Side-chain substitutions in a minibinder against ferrous iron transport protein A

The target is ferrous iron transport protein A from Actinomycetes, or possibly one domain of it: MAAMTDTSHSDPAAPADRQATEHILGRSLNQTWPAGALPPGTRVTVVPDMNGNGGWQVEFPGTIDAMGAPEPNEHAQALTDELKYWVAFDEPQYDTAGEGPYRKAQIWGRYLKPAGES

The starting design is a 94-residue minibinder: VNLPAPAPDDDGRPLYAVAVPYDDDDDDGLYNFRIRVSYADDDDGEIVLATFSVSNISAEEAGRIARRAAREVAKNPSLAAALSGLMLHPYPPQ

Folding the sequences together gives this model.
């Protein structure tokens, strides 16, 4: 008796993904969740850059992932106080260079739109 | 079970990782890399265990990450599944 009322998902792979990433990069991922940041489990839409710059060609759904807490975006083009989030994708995605498939990525906060109905 | 569990000792071949740039930055020595971890290449090609990417890093750093990926997957083959499909570091706007 499946219904469309299930609104909660979390990715059980988050601990393994974090461990693998930390091993490969040789450093710990942030685990201190900033106040006001989107919490893990938040449904989002990843959106392409308005000018066609950036990594993604189309909008696609995902979930803020617990593999790591968001980090300050220190890139020169970052928005004020922008965070970078780990996002688990609902479906594999390819970037604008045609590389992939990807199932998780760290994504700038400006490219995340919280789902309006969650 | 005869499922393909990538054991480093199963066929005696060492693991390799290769970092391949795929989206040239125009210069700063920073590139986006696709990293593949596989059994050693042979006449019939390679058996790929994991593929992931790292954006906006130097070739030297990408090489270090690739070599570390090969070592860590050899120690713990379940890491191959966890790494596959990850994009580490965000794609910056151009």
């Amino acid at each position: 008796m499946a219904a469309m009322t299930d609104t909660s998902h979390s990715d059980p792979a988050a601990p393994a993904d974090r461990q693998a990433t930390e091993h490969i990069l040789g450093r710990s991922l942030n685990q201190t969740w900033p106040a006001g940041a989107l919490p893990p489990g938040t449904r989002v839409t990843v959106v392409p850059d308005m000018n066609g710059n950036g990594g993604w060609q189309v909008e696609f759904p995902g979930t803020i992932d617990a593999m790591g807490a968001p980090e300050p975006n220190e890139h020169a083009q970052a928005l004020t106080d922008e965070l970078k989030y780990w996002v688990a994708f609902d479906e594999p995605q390819y970037d604008t260079a045609g590389e992939g498939p990807y199932r998780k990525a760290q994504i700038w906060g400006r490219y995340l739109k919280p789902a309006g109905e969650s | 079970v005869n499922l393909p569990a990538p054991a480093p000792d199963d066929d005696g071949r060492p693991l390799y990782a290769v970092a391949v740039p795929y989206d040239d930055d125009d210069d700063d020595g920073l590139y986006n890399f696709r990293i593949r971890v596989s059994y050693a290449d042979d006449d019939d090609g390679e058996i790929v265990l994991a593929t992931f990417s790292v954006s906006n890093i130097s070739a030297e750093e990408a090489g270090r990450i690739a070599r570390r990926a090969a070592r860590e997957v050899a120690k713990n083959p379940s890491l191959a599944a966890a790494l596959s499909g990850l994009m580490l570091h965000p794609y910056p706007p151009q």

All structures and binding effects described here, however plausible, are computed predictions and have not been measured. The site has two main parts. A target helix presents A20, H23, I24 and L25 to the binder's two helices. Nearby, the binder's fourth strand pairs, backbone to backbone, with the target strand carrying K104 and Q106, and the binder's tail continues toward the target's W108.

The first design carries P93D, replacing a tail proline that rests against the target's Q77 and W108. The predicted outlook for binding is positive, and this becomes the current lead. D93 lies against the target's E74, binder H89 gains contact with target Q106, and a few interactions elsewhere lapse. Two neighboring acids hardly explain a gain, so removing the rigid proline may simply let the tail settle differently.

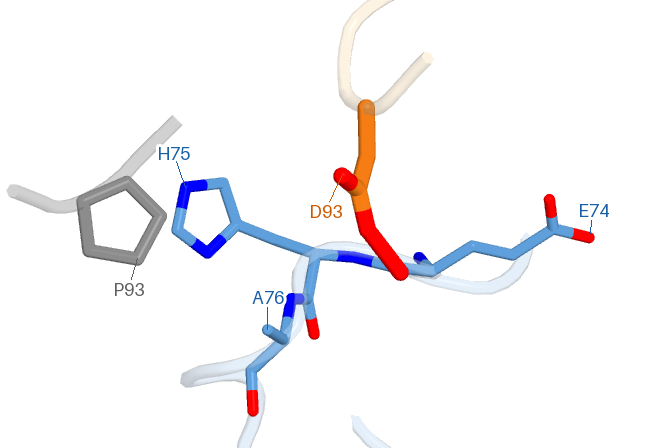
P93D near target E74, H75 and A76, with the old binder laid onto the new pose; in close-ups the old side chain is gray, the new one orange and the target blue. Throughout, dashed lines are the polar contacts of just the one model drawn; a bond that most other predictions lack is treated as absent in the text.

In A69Y+E72H+G85Q, the first two substitutions fall in the binder's first helix, where A69 touches target I24 and E72 touches target H23 and I24. Binder G85 makes backbone hydrogen bonds with target R103 and K104. The model estimates that binding is greatly diminished. No reliable pose emerges, so the cause is uncertain, though enlarging an alanine or glycine so close to the target could crowd the interface.

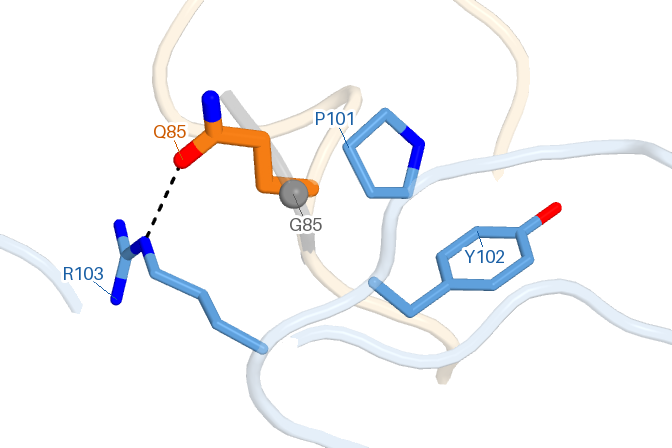
G85Q beside target P101, Y102 and R103.

N56D+P90G changes a third-strand asparagine with no lasting target contact and a tail proline that touches target L25. The pair is predicted to help binding and joins the current lead. D56 now meets the target's H75, while G90 hydrogen-bonds to the backbone of target Q106, as does binder M87. Glycine supplies the backbone NH that proline lacks and may extend the strand pairing, but its share cannot be separated from that of D56.

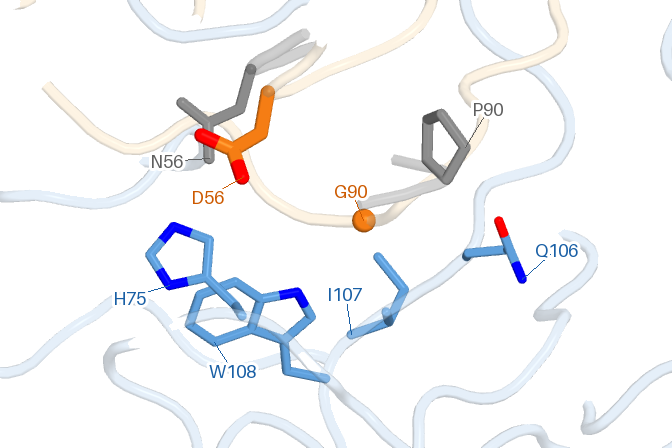
P90G and N56D with target H75, Q106, I107 and W108, the old binder laid onto the new pose.

M87V shortens a fourth-strand methionine that nestles against the target's W56, Y102 and A105. With this substitution, the complex is expected to form less readily. Valine keeps the backbone bonds to target K104 and Q106 but no longer reaches W56. Methionine's long, flexible side chain probably fits this aromatic pocket better.

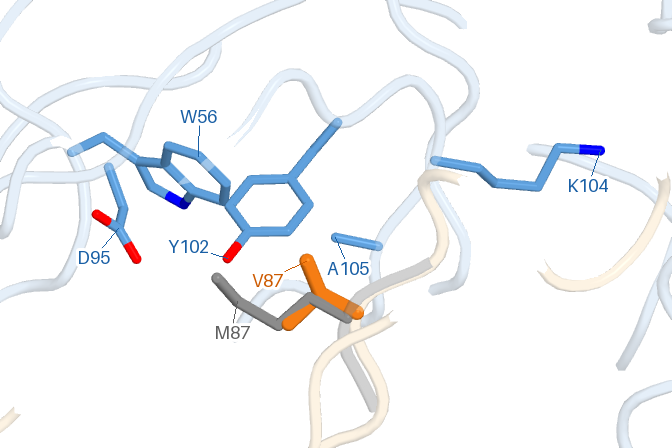
M87V among target W56, D95, Y102, K104 and A105.

R34M+A69K+Q94R alters three separate regions of the binder. R34, in the second strand, forms a salt bridge with target E99, A69 touches target I24, and the terminal Q94 touches target N53. This design is predicted to bind far worse than the current lead, and the model cannot place it with confidence. Methionine cannot form the salt bridge, and lysine puts bulk and charge beside a hydrophobic residue, but neither explanation is tested alone.

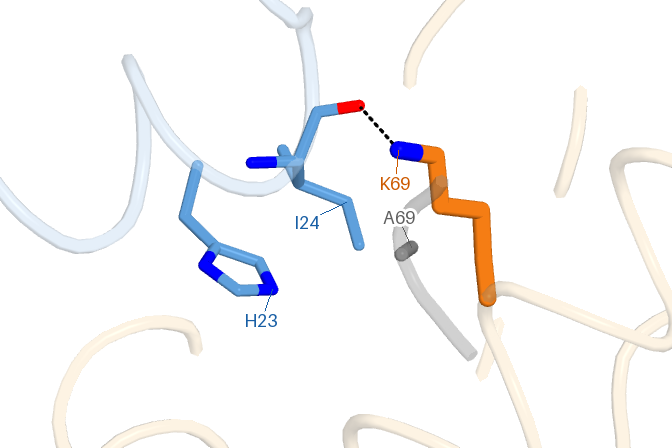
A69K beside target H23 and I24.

K75R+M87V combines a change at a first-helix lysine, which has no persistent target contact, with valine in place of the pocket methionine. The computed outlook is negative. R75 also finds no steady partner, V87 again misses target W56, and binder E72 loses its hydrogen bond to target H23. The result resembles M87V alone, suggesting that the arginine contributes little.

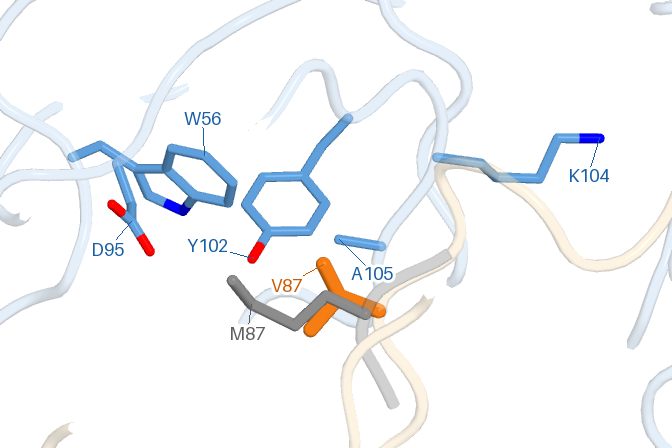
M87V with target W56, D95, Y102, K104 and A105.

S53R+I65V replaces a third-strand serine that hydrogen-bonds to target Y102 and a first-helix isoleucine that leans on target L25. By the model's estimate, binding drops sharply. R53 stays against Y102 and forms a salt bridge with target D95, while V65 only grazes target I24. Binder H89 also gains contacts. Thinner hydrophobic packing might contribute, but the contacts do not explain so large a loss.

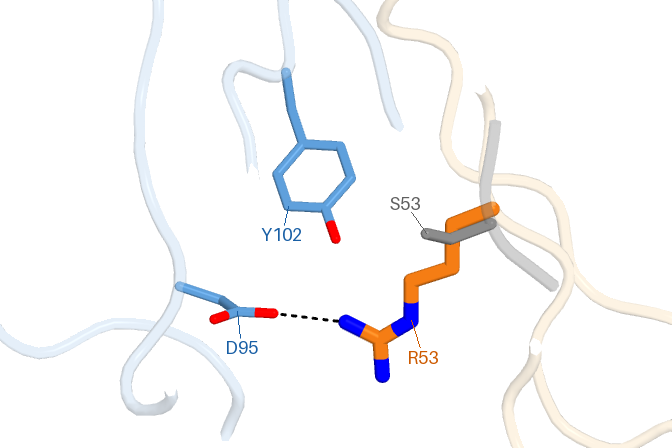
S53R beside target D95 and Y102.

R68N+M87V again replaces the pocket methionine, along with a first-helix arginine that lies across target H23, I24 and G26. The pair appears, in the prediction, to hurt binding badly. N68 hydrogen-bonds to the backbone of H23 and I24 but lacks the arginine's packing, and V87 falls short of target W56. The loss exceeds that of M87V alone, so trimming both contact patches at once may compound the cost.

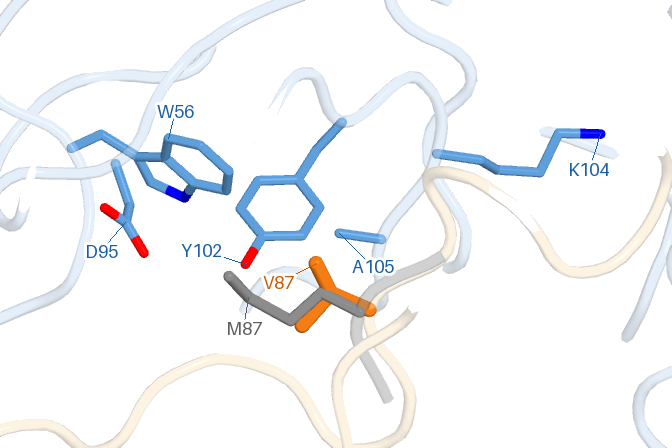
M87V and the surrounding target residues W56, D95, Y102, K104 and A105.

Y91R replaces a tail tyrosine that lies on the target's G54 and G55. The complex is then predicted to form less readily. The arginine leaves these glycines and makes a salt bridge with target E71. A flat ring suits the exposed backbone of a glycine-rich loop, and a charge pair competing with water is probably poor compensation.

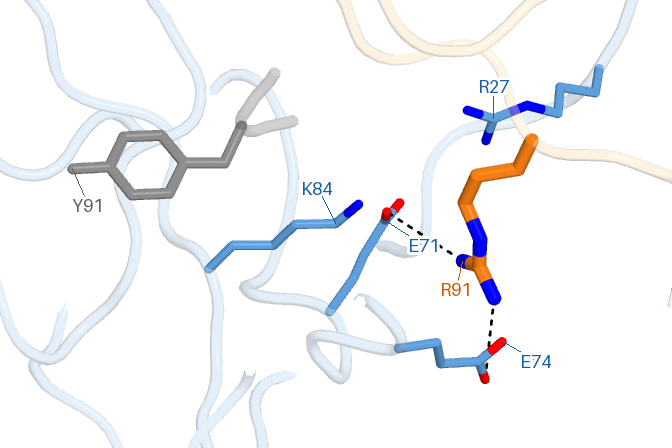
Y91R with target R27, E71, E74 and K84, the old binder laid onto the new pose.

M87I puts isoleucine in place of the methionine that contacts target W56, Y102 and A105. Carrying it, the binder is expected to bind worse than the current lead. Isoleucine keeps these partners and the backbone bonds, so merely reaching W56 is not enough. Valine and isoleucine both branch next to the backbone, which suggests that the pocket prefers an unbranched shape.

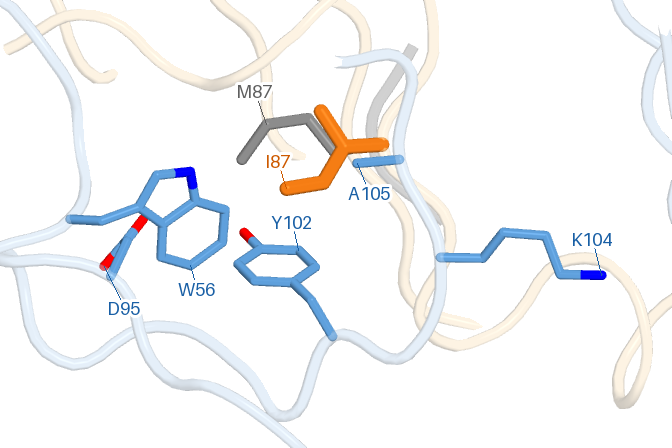
M87I among target W56, D95, Y102, K104 and A105.

E72R+A82V+D93S changes the glutamate that hydrogen-bonds to target H23, a second-helix alanine whose backbone bonds to target R103, and the tail aspartate, which now only brushes target N53. The predicted outlook is strongly negative. R72 and V82 preserve the old interactions, S93 hydrogen-bonds to target Y111, and binder A69 loses touch with target I24. These modest shifts leave the result unexplained, though the charge reversal and a helix-disfavoring valine are both candidates.

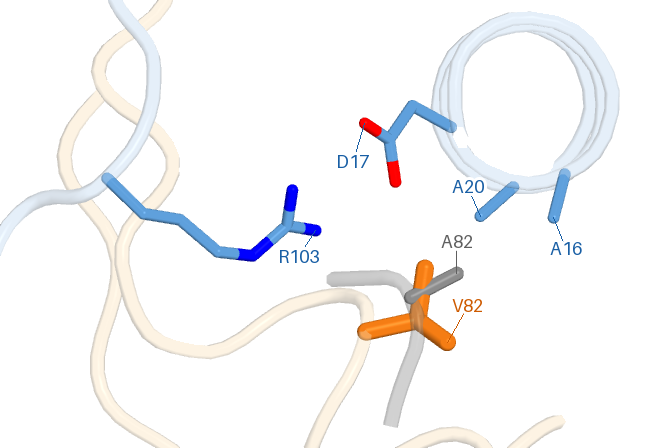
A82V near target A16, D17, A20 and R103.

L79H+A82L alters the binder's second helix, where L79 rests on target A20 and the backbone of A82 bonds to target R103. The model estimates a large loss of binding. H79 hardly reaches A20, while L82 keeps the backbone bond and adds contact with target A16. Binder A69 leaves target I24, and binder M87 loses its backbone bond to target Q106. A polar histidine may suit this nonpolar spot poorly, or the bulkier residue 82 may hold the helices apart.

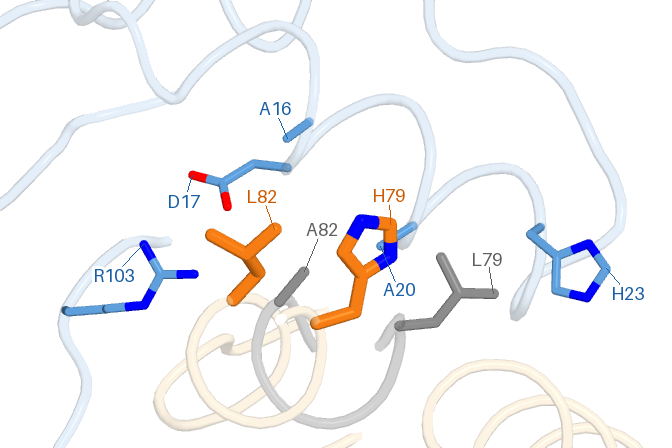
A82L and L79H with target A16, D17, A20, H23 and R103.

S53R+A82S+L88I changes the serine on target Y102, the alanine bonded to target R103, and a fourth-strand leucine that touches target L25 and W86. The combination is predicted to help binding and is carried forward as the current lead. R53 forms a salt bridge with target D95 while lying on Y102, S82 keeps the backbone bond, and I88 retains W86 but gives up L25. Binder R68 gains a hydrogen bond to the backbone of L25, and binder A69 loses target I24. Charge pairing and isoleucine's preference for strands could both help. No substitution can take sole credit, especially since R53 made the same bridge in the much poorer S53R+I65V design.

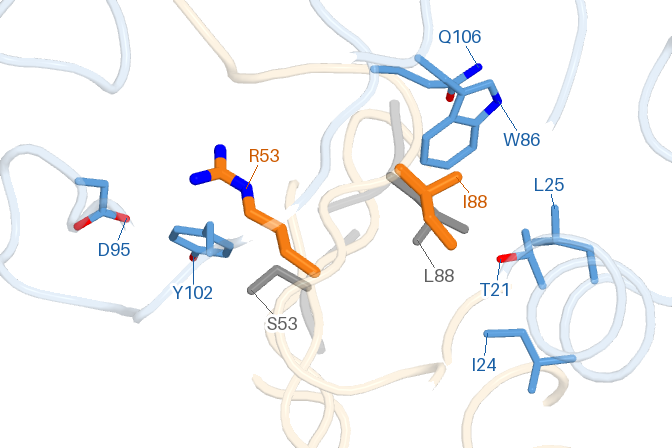
L88I and S53R with target T21, I24, L25, W86, D95, Y102 and Q106.

I65V, now alone, trims the isoleucine that touches target I24 and L25 in the current lead. The complex is expected to form about as readily, and the lead stays unchanged. Valine keeps I24 and loses L25, so that contact seems dispensable here. The earlier drop with S53R+I65V therefore probably depends on context, since this lead also has R53 but differs at positions 82 and 88.

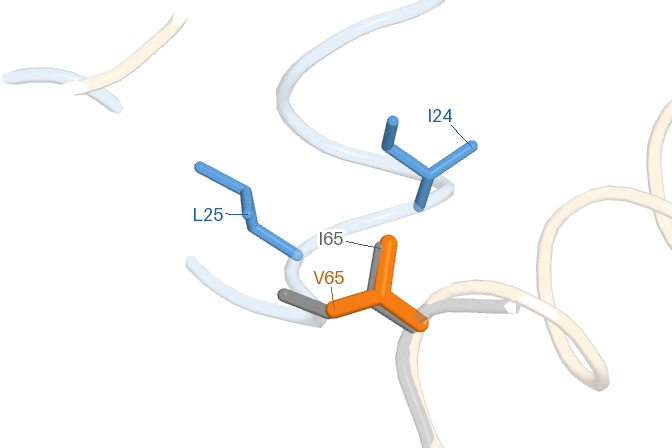
I65V beside target I24 and L25.

I65M+H89W replaces the same isoleucine and a tail histidine whose backbone hydrogen-bonds to target Q106 and W108. This design is predicted to bind worse than the current lead. M65 touches only I24, and W89 spreads over target K84, Q106 and W108. Meanwhile binder Y91 leaves target G54 and G55, and binder A81 loses its bond to target R103. The large indole may gain its contacts by displacing the tail, echoing Y91R, although M65 could also contribute.

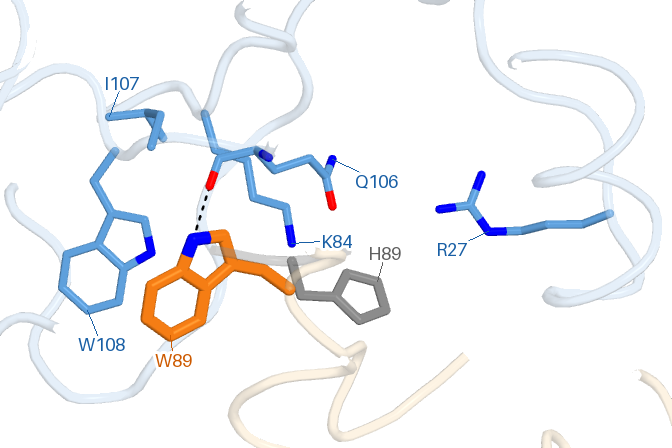
H89W with target R27, K84, Q106, I107 and W108.

R68N shortens the arginine that now lies against target I24 and hydrogen-bonds to the backbone of I24 and L25. The computed outlook is neutral, and the current lead is retained. Asparagine keeps both the packing and the bond to I24, which apparently suffices. Its effect may depend on the background, given the large loss when it accompanied M87V in the previous lead.

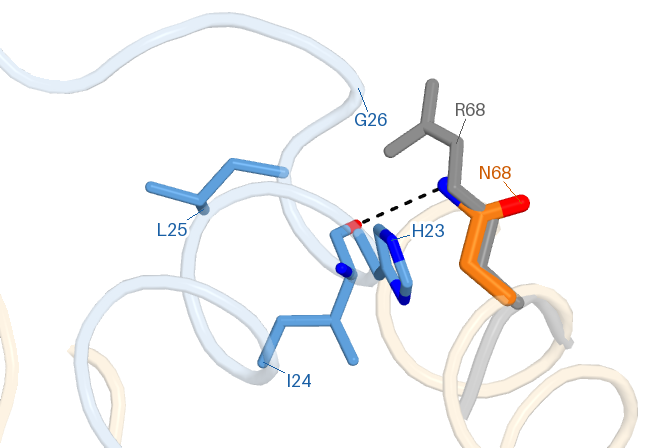
R68N beside target H23, I24, L25 and G26.

E61Y+S82L+Q94E changes a first-helix glutamate that skims target L25, the serine bonded to target R103, and the terminal glutamine, which lightly touches target N53 and Q77. The model estimates that binding is much reduced. Y61 still only skims L25, L82 keeps the backbone bond, and E94 has no stable partner. The pose shifts, bringing binder D28, L30 and I57 to target H75 while binder F52, I65 and R68 come off target I24. Uncovering I24 is a likely cause, though the substitution responsible is not isolated.

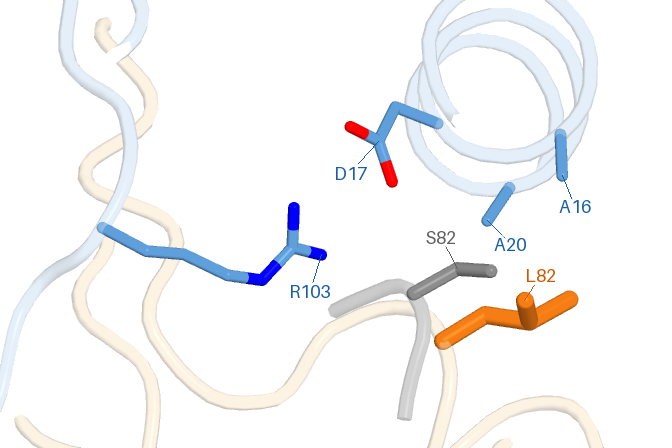
S82L near target A16, D17, A20 and R103.

The best design overall carries S53R+N56D+A82S+L88I+P90G+P93D and is predicted, with a confidently modelled interface, to bind far better than the starting design: VNLPAPAPDDDGRPLYAVAVPYDDDDDDGLYNFRIRVSYADDDDGEIVLATFRVSDISAEEAGRIARRAAREVAKNPSLAASLSGLMIHGYPDQ

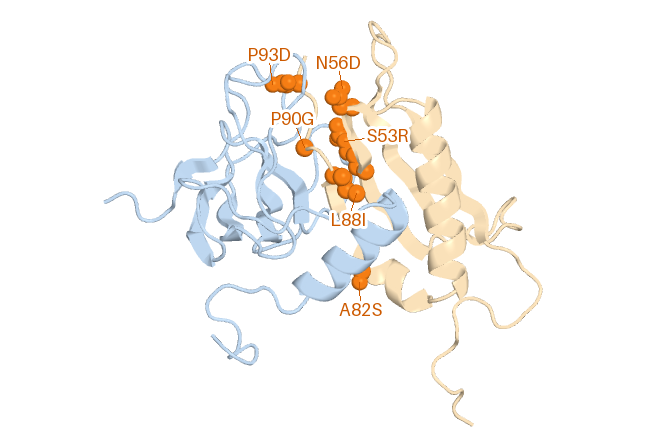
The whole final complex, with the target pale blue, the binder pale orange and the side chains that differ from the start as orange spheres.

For this target, the predictions favor a binder strand that pairs with the target backbone around K104 and Q106, entered through G85 and followed by a tail free of proline at 90 and 93. At binder position 87 they prefer methionine to valine or isoleucine in the pocket of target W56, Y102 and A105. At 91 they prefer tyrosine to arginine over target G54 and G55.

They also favor hydrophobic cover for the target's A20 and I24, supplied by binder F52, I65, L79 and L83, with I88 on target W86. Binder R34 and R53 complement the target's acidic E99 and D95, though neither is tested alone. In the best design, position 65 tolerates valine and position 68 asparagine. Positions 69 and 82 seem best kept small, since every design that put a large or branched residue there fares much worse, always alongside other substitutions. Above all, the predictions argue against gaining a salt bridge or a bulky contact at the expense of the packing on the target's I24 or its glycine loop.